Interviewer: The target is a bacterial BFN domain-containing protein: MDSAKQQNEPSELVALTVKQVLDDGNTDTRIVVLKNDDASVTLPIWVGSAEGNAIRLAMERVVTPRPMSHDLIRSFADHLGVRIERVVITDVKGSTYYASVAFASKGVHRTLDARPSDAIALALRADCPIYATQDVLNRRTAVHLDAWINKIDTKNIEPQQA

The starting minibinder is: MSFKEEIKRLLERTLKLVERSPKNPKVQRAADIAFYLLSLLINQIDDEEEKEKVRRKLREKKEEAERLINQ

Designer: All structures and outcomes here are computed predictions, with no measurement behind them.

Interviewer: Binder Leu10 touches target Ala142, Leu145 and Asp146, while Lys26 meets target Asn26. Is Leu10Ile/Lys26Gly worse at binding than the starting design?

Designer: No, it's predicted to be better, and becomes the parent. Ile10 keeps the same neighbours, and Gly26 retains only a backbone hydrogen bond to Asn26. Isoleucine's branching may fit better, but either mutation could be responsible.

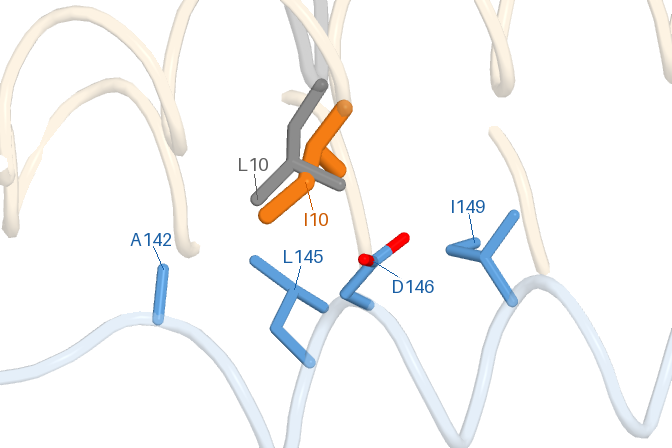
Leu10Ile, old side chain gray and new orange, with target Ala142, Leu145 and Asp146 in blue. Dashes in these pictures mark polar contacts in a single prediction; a bond that most other predictions lack is treated as absent in the text.

Interviewer: Binder Arg13 forms a salt bridge with target Asp146, and Leu37 nestles against target Ile31, Trp46 and Leu145. What would you expect from Arg13Ile/Leu37Tyr?

Designer: Expect much weaker binding. No reliable bound arrangement emerges, so I can only suspect the lost charge, or crowding by tyrosine in a hydrophobic patch.

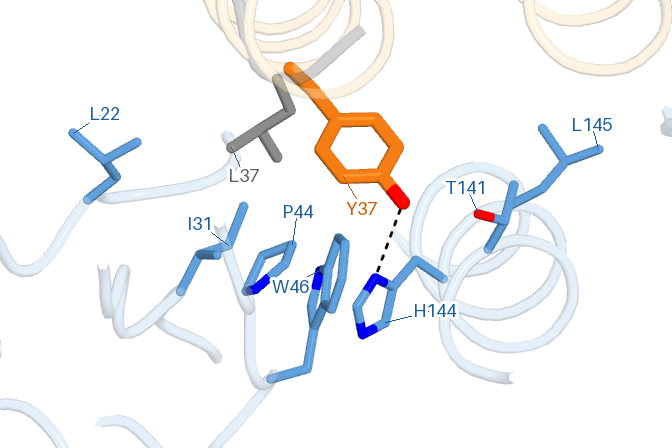
Leu37Tyr with target Ile31, Trp46 and Leu145.

Interviewer: Does Arg13Lys, at that same salt bridge, make a weaker binder?

Designer: No, a stronger one by prediction, so it joins the parent. Lys13 keeps the bridge and adds a hydrogen bond to target Asn150. Its shorter side chain apparently places the positive charge within reach of both.

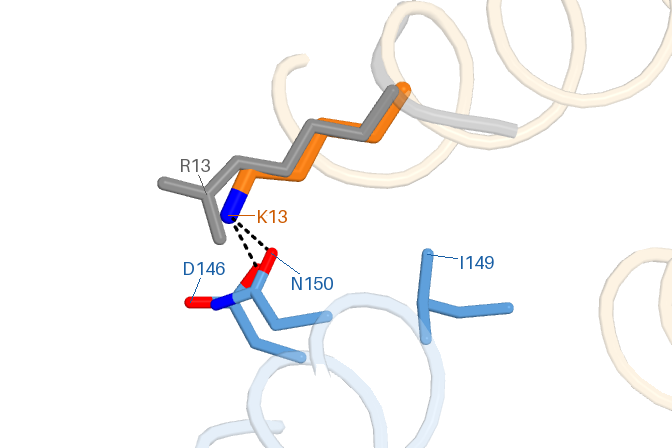
Arg13Lys with target Asp146, Ile149 and Asn150.

Interviewer: In the binder's loops, Asn24 grazes target Ile157 and Asp46 pairs with target Arg140. Is Asn24Ser/Asp46Lys beneficial, detrimental or neutral?

Designer: Strongly detrimental, as modelled. Ser24 hydrogen-bonds to target Asn156, but Lys46 finds no lasting partner, and binder Phe3 loses its packing. Reversing the charge near Arg140 is a plausible cause.

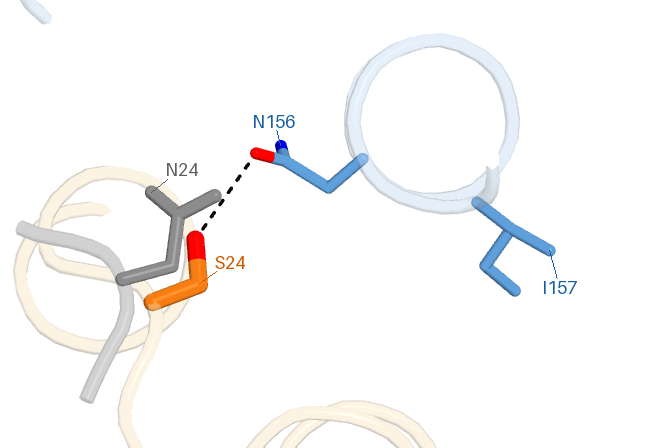
Asn24Ser with target Asn156 and Ile157.

Interviewer: Binder Ile10 touches target Ala142, Leu145 and Asp146. Arg29 bonds to target Asp23's backbone and leans on neighbouring Asp24. Should Ile10Leu/Arg29His increase affinity?

Designer: No, a decrease is expected. Both replacements keep those partners, so their contacts don't explain it, though binder Ala34 slips off target Ile149.

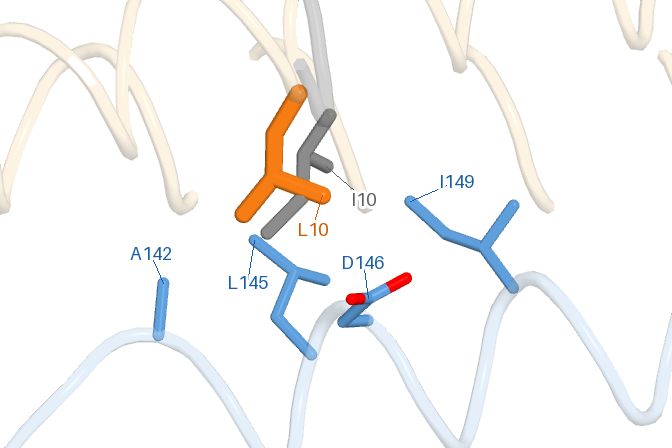
Ile10Leu with target Ala142, Leu145 and Asp146.

Interviewer: Binder Tyr36 hydrogen-bonds to target Gln20 and rests on target Leu22, while Asn43 skims target Ala39 and Ser40. Is Tyr36Thr/Asn43Pro worse than the parent?

Designer: Yes, it's predicted to be worse. Pro43 remains peripheral, and Thr36 makes no stable contact, probably being too short to reach that target strand.

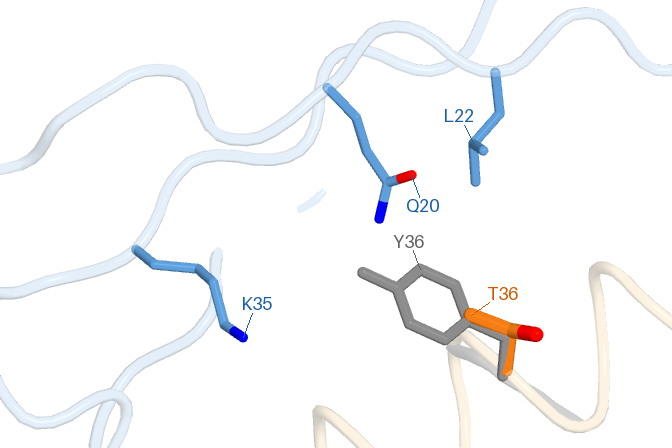
Tyr36Thr with target Gln20, Leu22 and Lys35.

Interviewer: Binder Arg29 meets target Asp23 and Asp24. Gln44 touches target Val41 and makes backbone-mediated hydrogen bonds with target Thr42 and Arg140. What would Arg29Lys/Gln44Glu do?

Designer: Expect far weaker binding. Lys29 keeps its partners. Glu44 leaves Val41 and gains a salt bridge to Arg140, but binder Asp46 loses its own, suggesting the two acids compete.

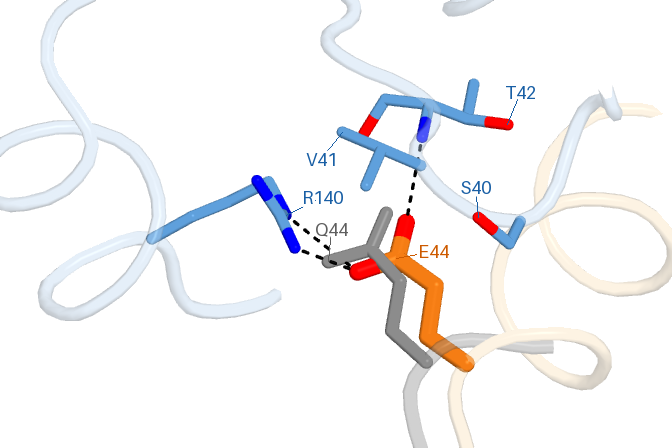
Gln44Glu with target Val41, Thr42 and Arg140.

Interviewer: Binder Gly26 bonds through its backbone to target Asn26. Does Gly26Val weaken binding?

Designer: Yes, computed binding is weaker. Valine touches Asn26, but the hydrogen bond disappears. A branched side chain may obstruct the backbone's approach.

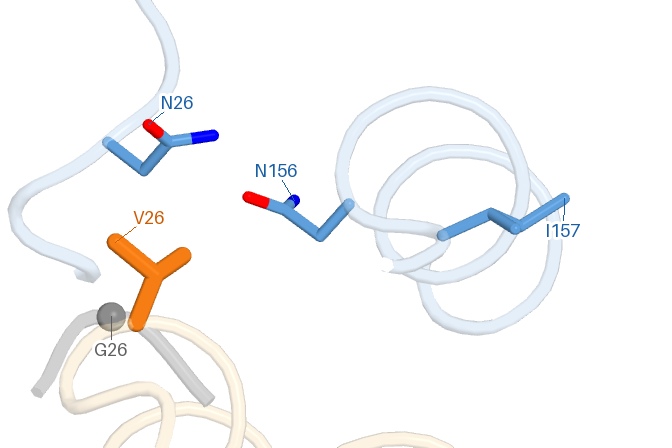
Gly26Val with target Asn26, Asn156 and Ile157.

Interviewer: Return to binder Tyr36, against target Gln20 and Leu22. How would you label Tyr36Thr alone?

Designer: Strongly detrimental in the prediction. Threonine again loses both partners, which suggests the ring's reach and its hydroxyl matter. The contacts don't clearly explain why the candidate that also carries Asn43Pro suffers less.

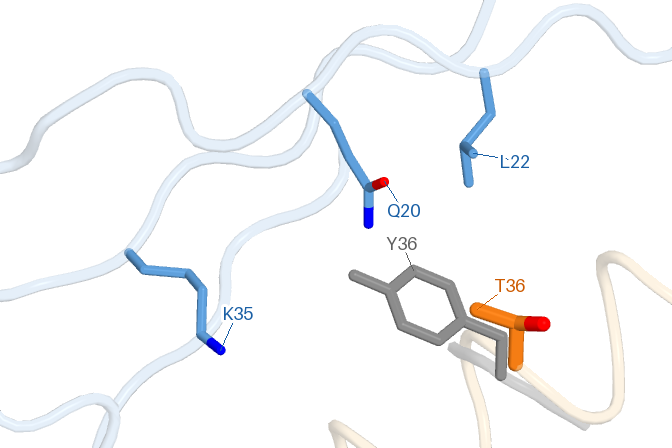
Tyr36Thr with target Gln20, Leu22 and Lys35.

Interviewer: Binder Phe3 lies against target Arg140 and Thr141, and Leu41 against target Pro44. Is Phe3Tyr/Leu41Phe expected to raise affinity?

Designer: No, little change is expected, so the parent stays. Both keep their partners, and Phe41 also reaches target Ala142 and Leu145. Losses at binder Glu6 and Gln44 may offset that extra packing.

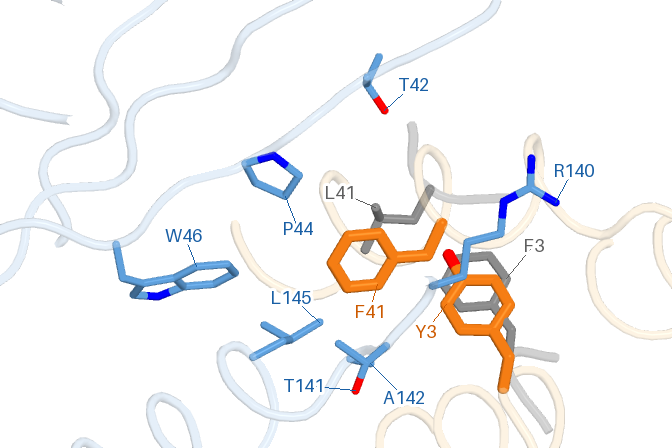
Phe3Tyr/Leu41Phe with target Pro44, Arg140, Thr141 and Leu145.

Interviewer: Binder Lys13 engages target Asp146 and Asn150. Does Lys13Leu bind worse than the parent?

Designer: Yes, far worse by prediction. Leucine only brushes target Asp146 and Ile149, offering neither salt bridge nor hydrogen bond. This spot seems to need a positive, polar tip.

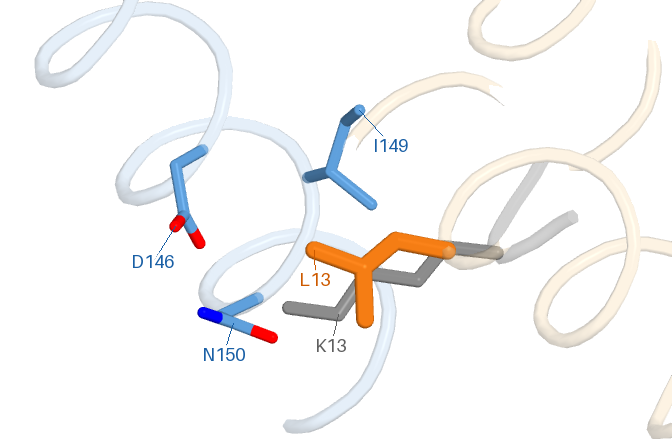
Lys13Leu with target Asp146, Ile149 and Asn150.

Interviewer: Binder Ile10 sits against target Ala142, Leu145 and Asp146, and Leu40 against target Lys35 and Thr42. What do you expect of Ile10Leu/Leu40Met?

Designer: Expect weaker binding. Leu10 loses Ala142, Met40 loses Lys35, and binder Glu6 loses its hydrogen bonds. Both candidates restoring Leu10 fall behind, hinting that isoleucine fits better, though neither isolates it.

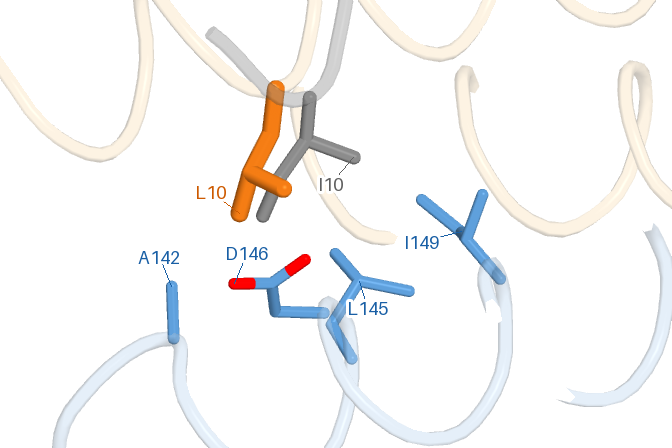
Ile10Leu with target Ala142, Leu145 and Asp146.

Interviewer: Binder Leu17 touches target Ile152 and Asp153, and Leu40 touches target Lys35 and Thr42. Does Leu17Asn/Leu40Ile make a weaker binder?

Designer: Yes, much weaker as modelled. Asn17 trades Ile152 for target Ile157, and Ile40 keeps only Thr42. A polar amide probably covers Ile152 poorly, but both mutations may contribute.

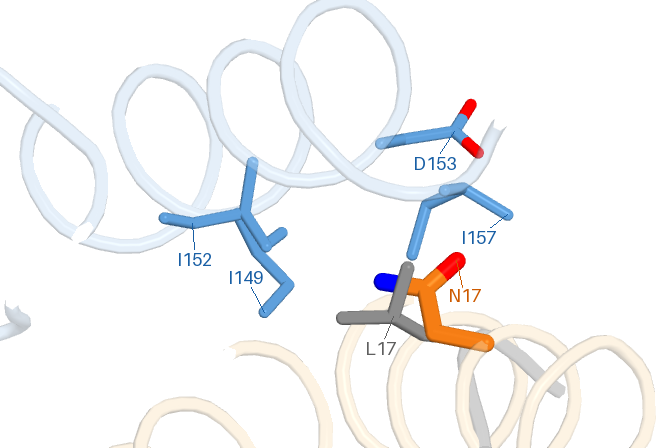
Leu17Asn with target Ile152, Asp153 and Ile157.

Interviewer: Binder Ile10 meets target Ala142, Leu145 and Asp146, while Ile33 meets target Asp24 and Trp148. Which label fits Ile10Ala/Ile33Val?

Designer: Strongly detrimental, the prediction says. Ala10 merely grazes target Ile149, and Val33 shifts to target Leu22. Binder Ala30 and Ala34 also lose contacts, so shrinking both side chains likely loosens packing along the target helix.

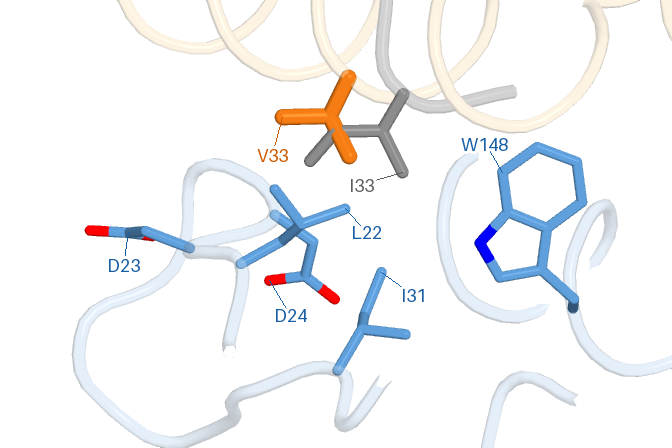
Ile33Val with target Leu22, Asp24 and Trp148.

Interviewer: Beside that Ile10 patch, binder Glu6 hydrogen-bonds to target Thr141 and the backbone of target Ala142 and Val143. Should Glu6Ala/Ile10Asp increase affinity?

Designer: No, a large decrease is expected. Ala6 touches Ala142 without those bonds, and Asp10 sits against target Leu145 and Asp146. Lost bonding and repulsion between the acids could both hurt.

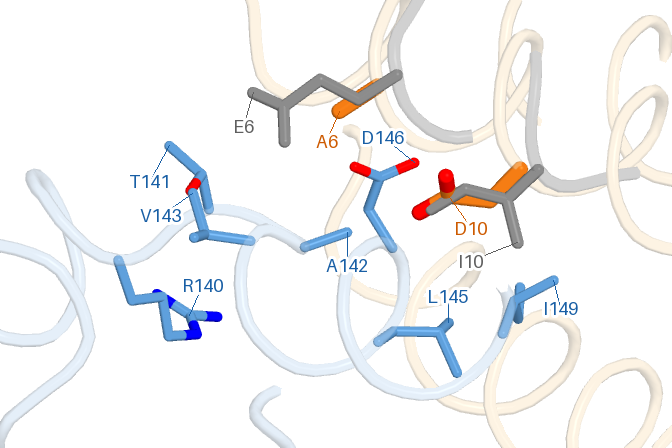
Glu6Ala/Ile10Asp with target Thr141, Ala142, Val143 and Asp146.

Interviewer: Binder Gly26 bonds to target Asn26, and Gln44 meets target Val41, Thr42 and Arg140. Is Gly26Lys/Gln44Asp worse than the parent?

Designer: Yes, it's predicted to be worse. Lys26 keeps the backbone bond and adds packing. Asp44 forms a salt bridge with Arg140 while binder Asp46 loses its own, as with Glu44. Competition is again plausible, though Lys26 may share the blame.

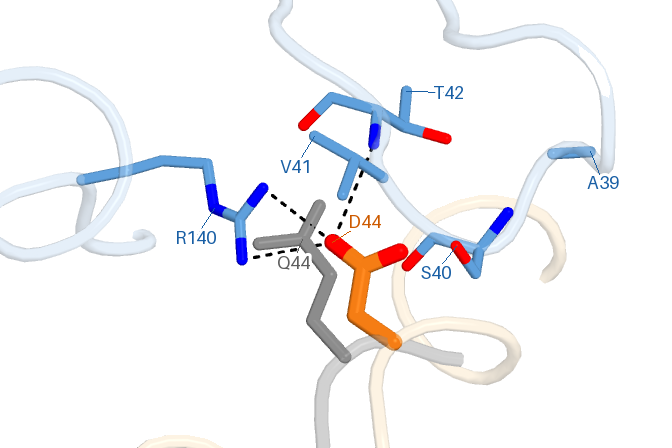
Gln44Asp with target Val41, Thr42 and Arg140.

Interviewer: Which candidate is best overall?

Designer: Leu10Ile/Arg13Lys/Lys26Gly, predicted to bind far better than the start, with a confidently modelled interface: MSFKEEIKRILEKTLKLVERSPKNPGVQRAADIAFYLLSLLINQIDDEEEKEKVRRKLREKKEEAERLINQ

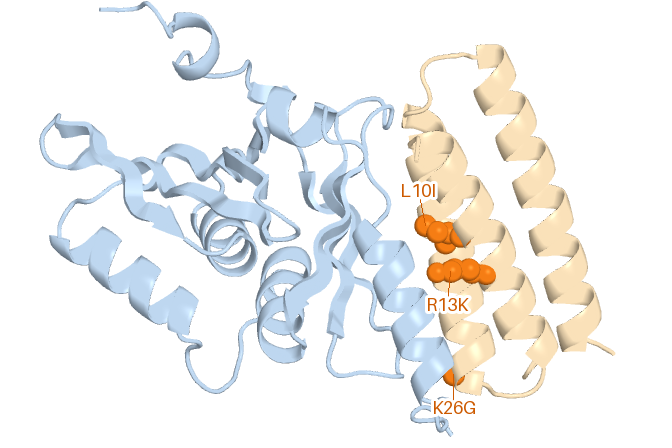
The final complex, target pale blue and binder pale orange, with side chains that differ from the start as orange spheres.

Interviewer: What does this target want from a binder?

Designer: The predictions favor hydrophobic side chains from both interface helices, Ile10, Leu17, Ile33 and Leu37, against the target helix bearing Leu145, Trp148 and Ile152, though that evidence comes from paired mutations. Single mutations speak more clearly: lysine at binder position 13 for target Asp146 and Asn150, tyrosine at 36 for target Gln20 and Leu22, and glycine over valine at 26. Paired results also support keeping binder Glu6 for its hydrogen bonds and Asp46 for target Arg140.

The predictions disfavor shrinking the hydrophobic side chains or making them polar, removing the charge at binder position 13, placing acids at 10 or 44, and reversing the charge at 46. An added contact is worth judging by what it displaces elsewhere.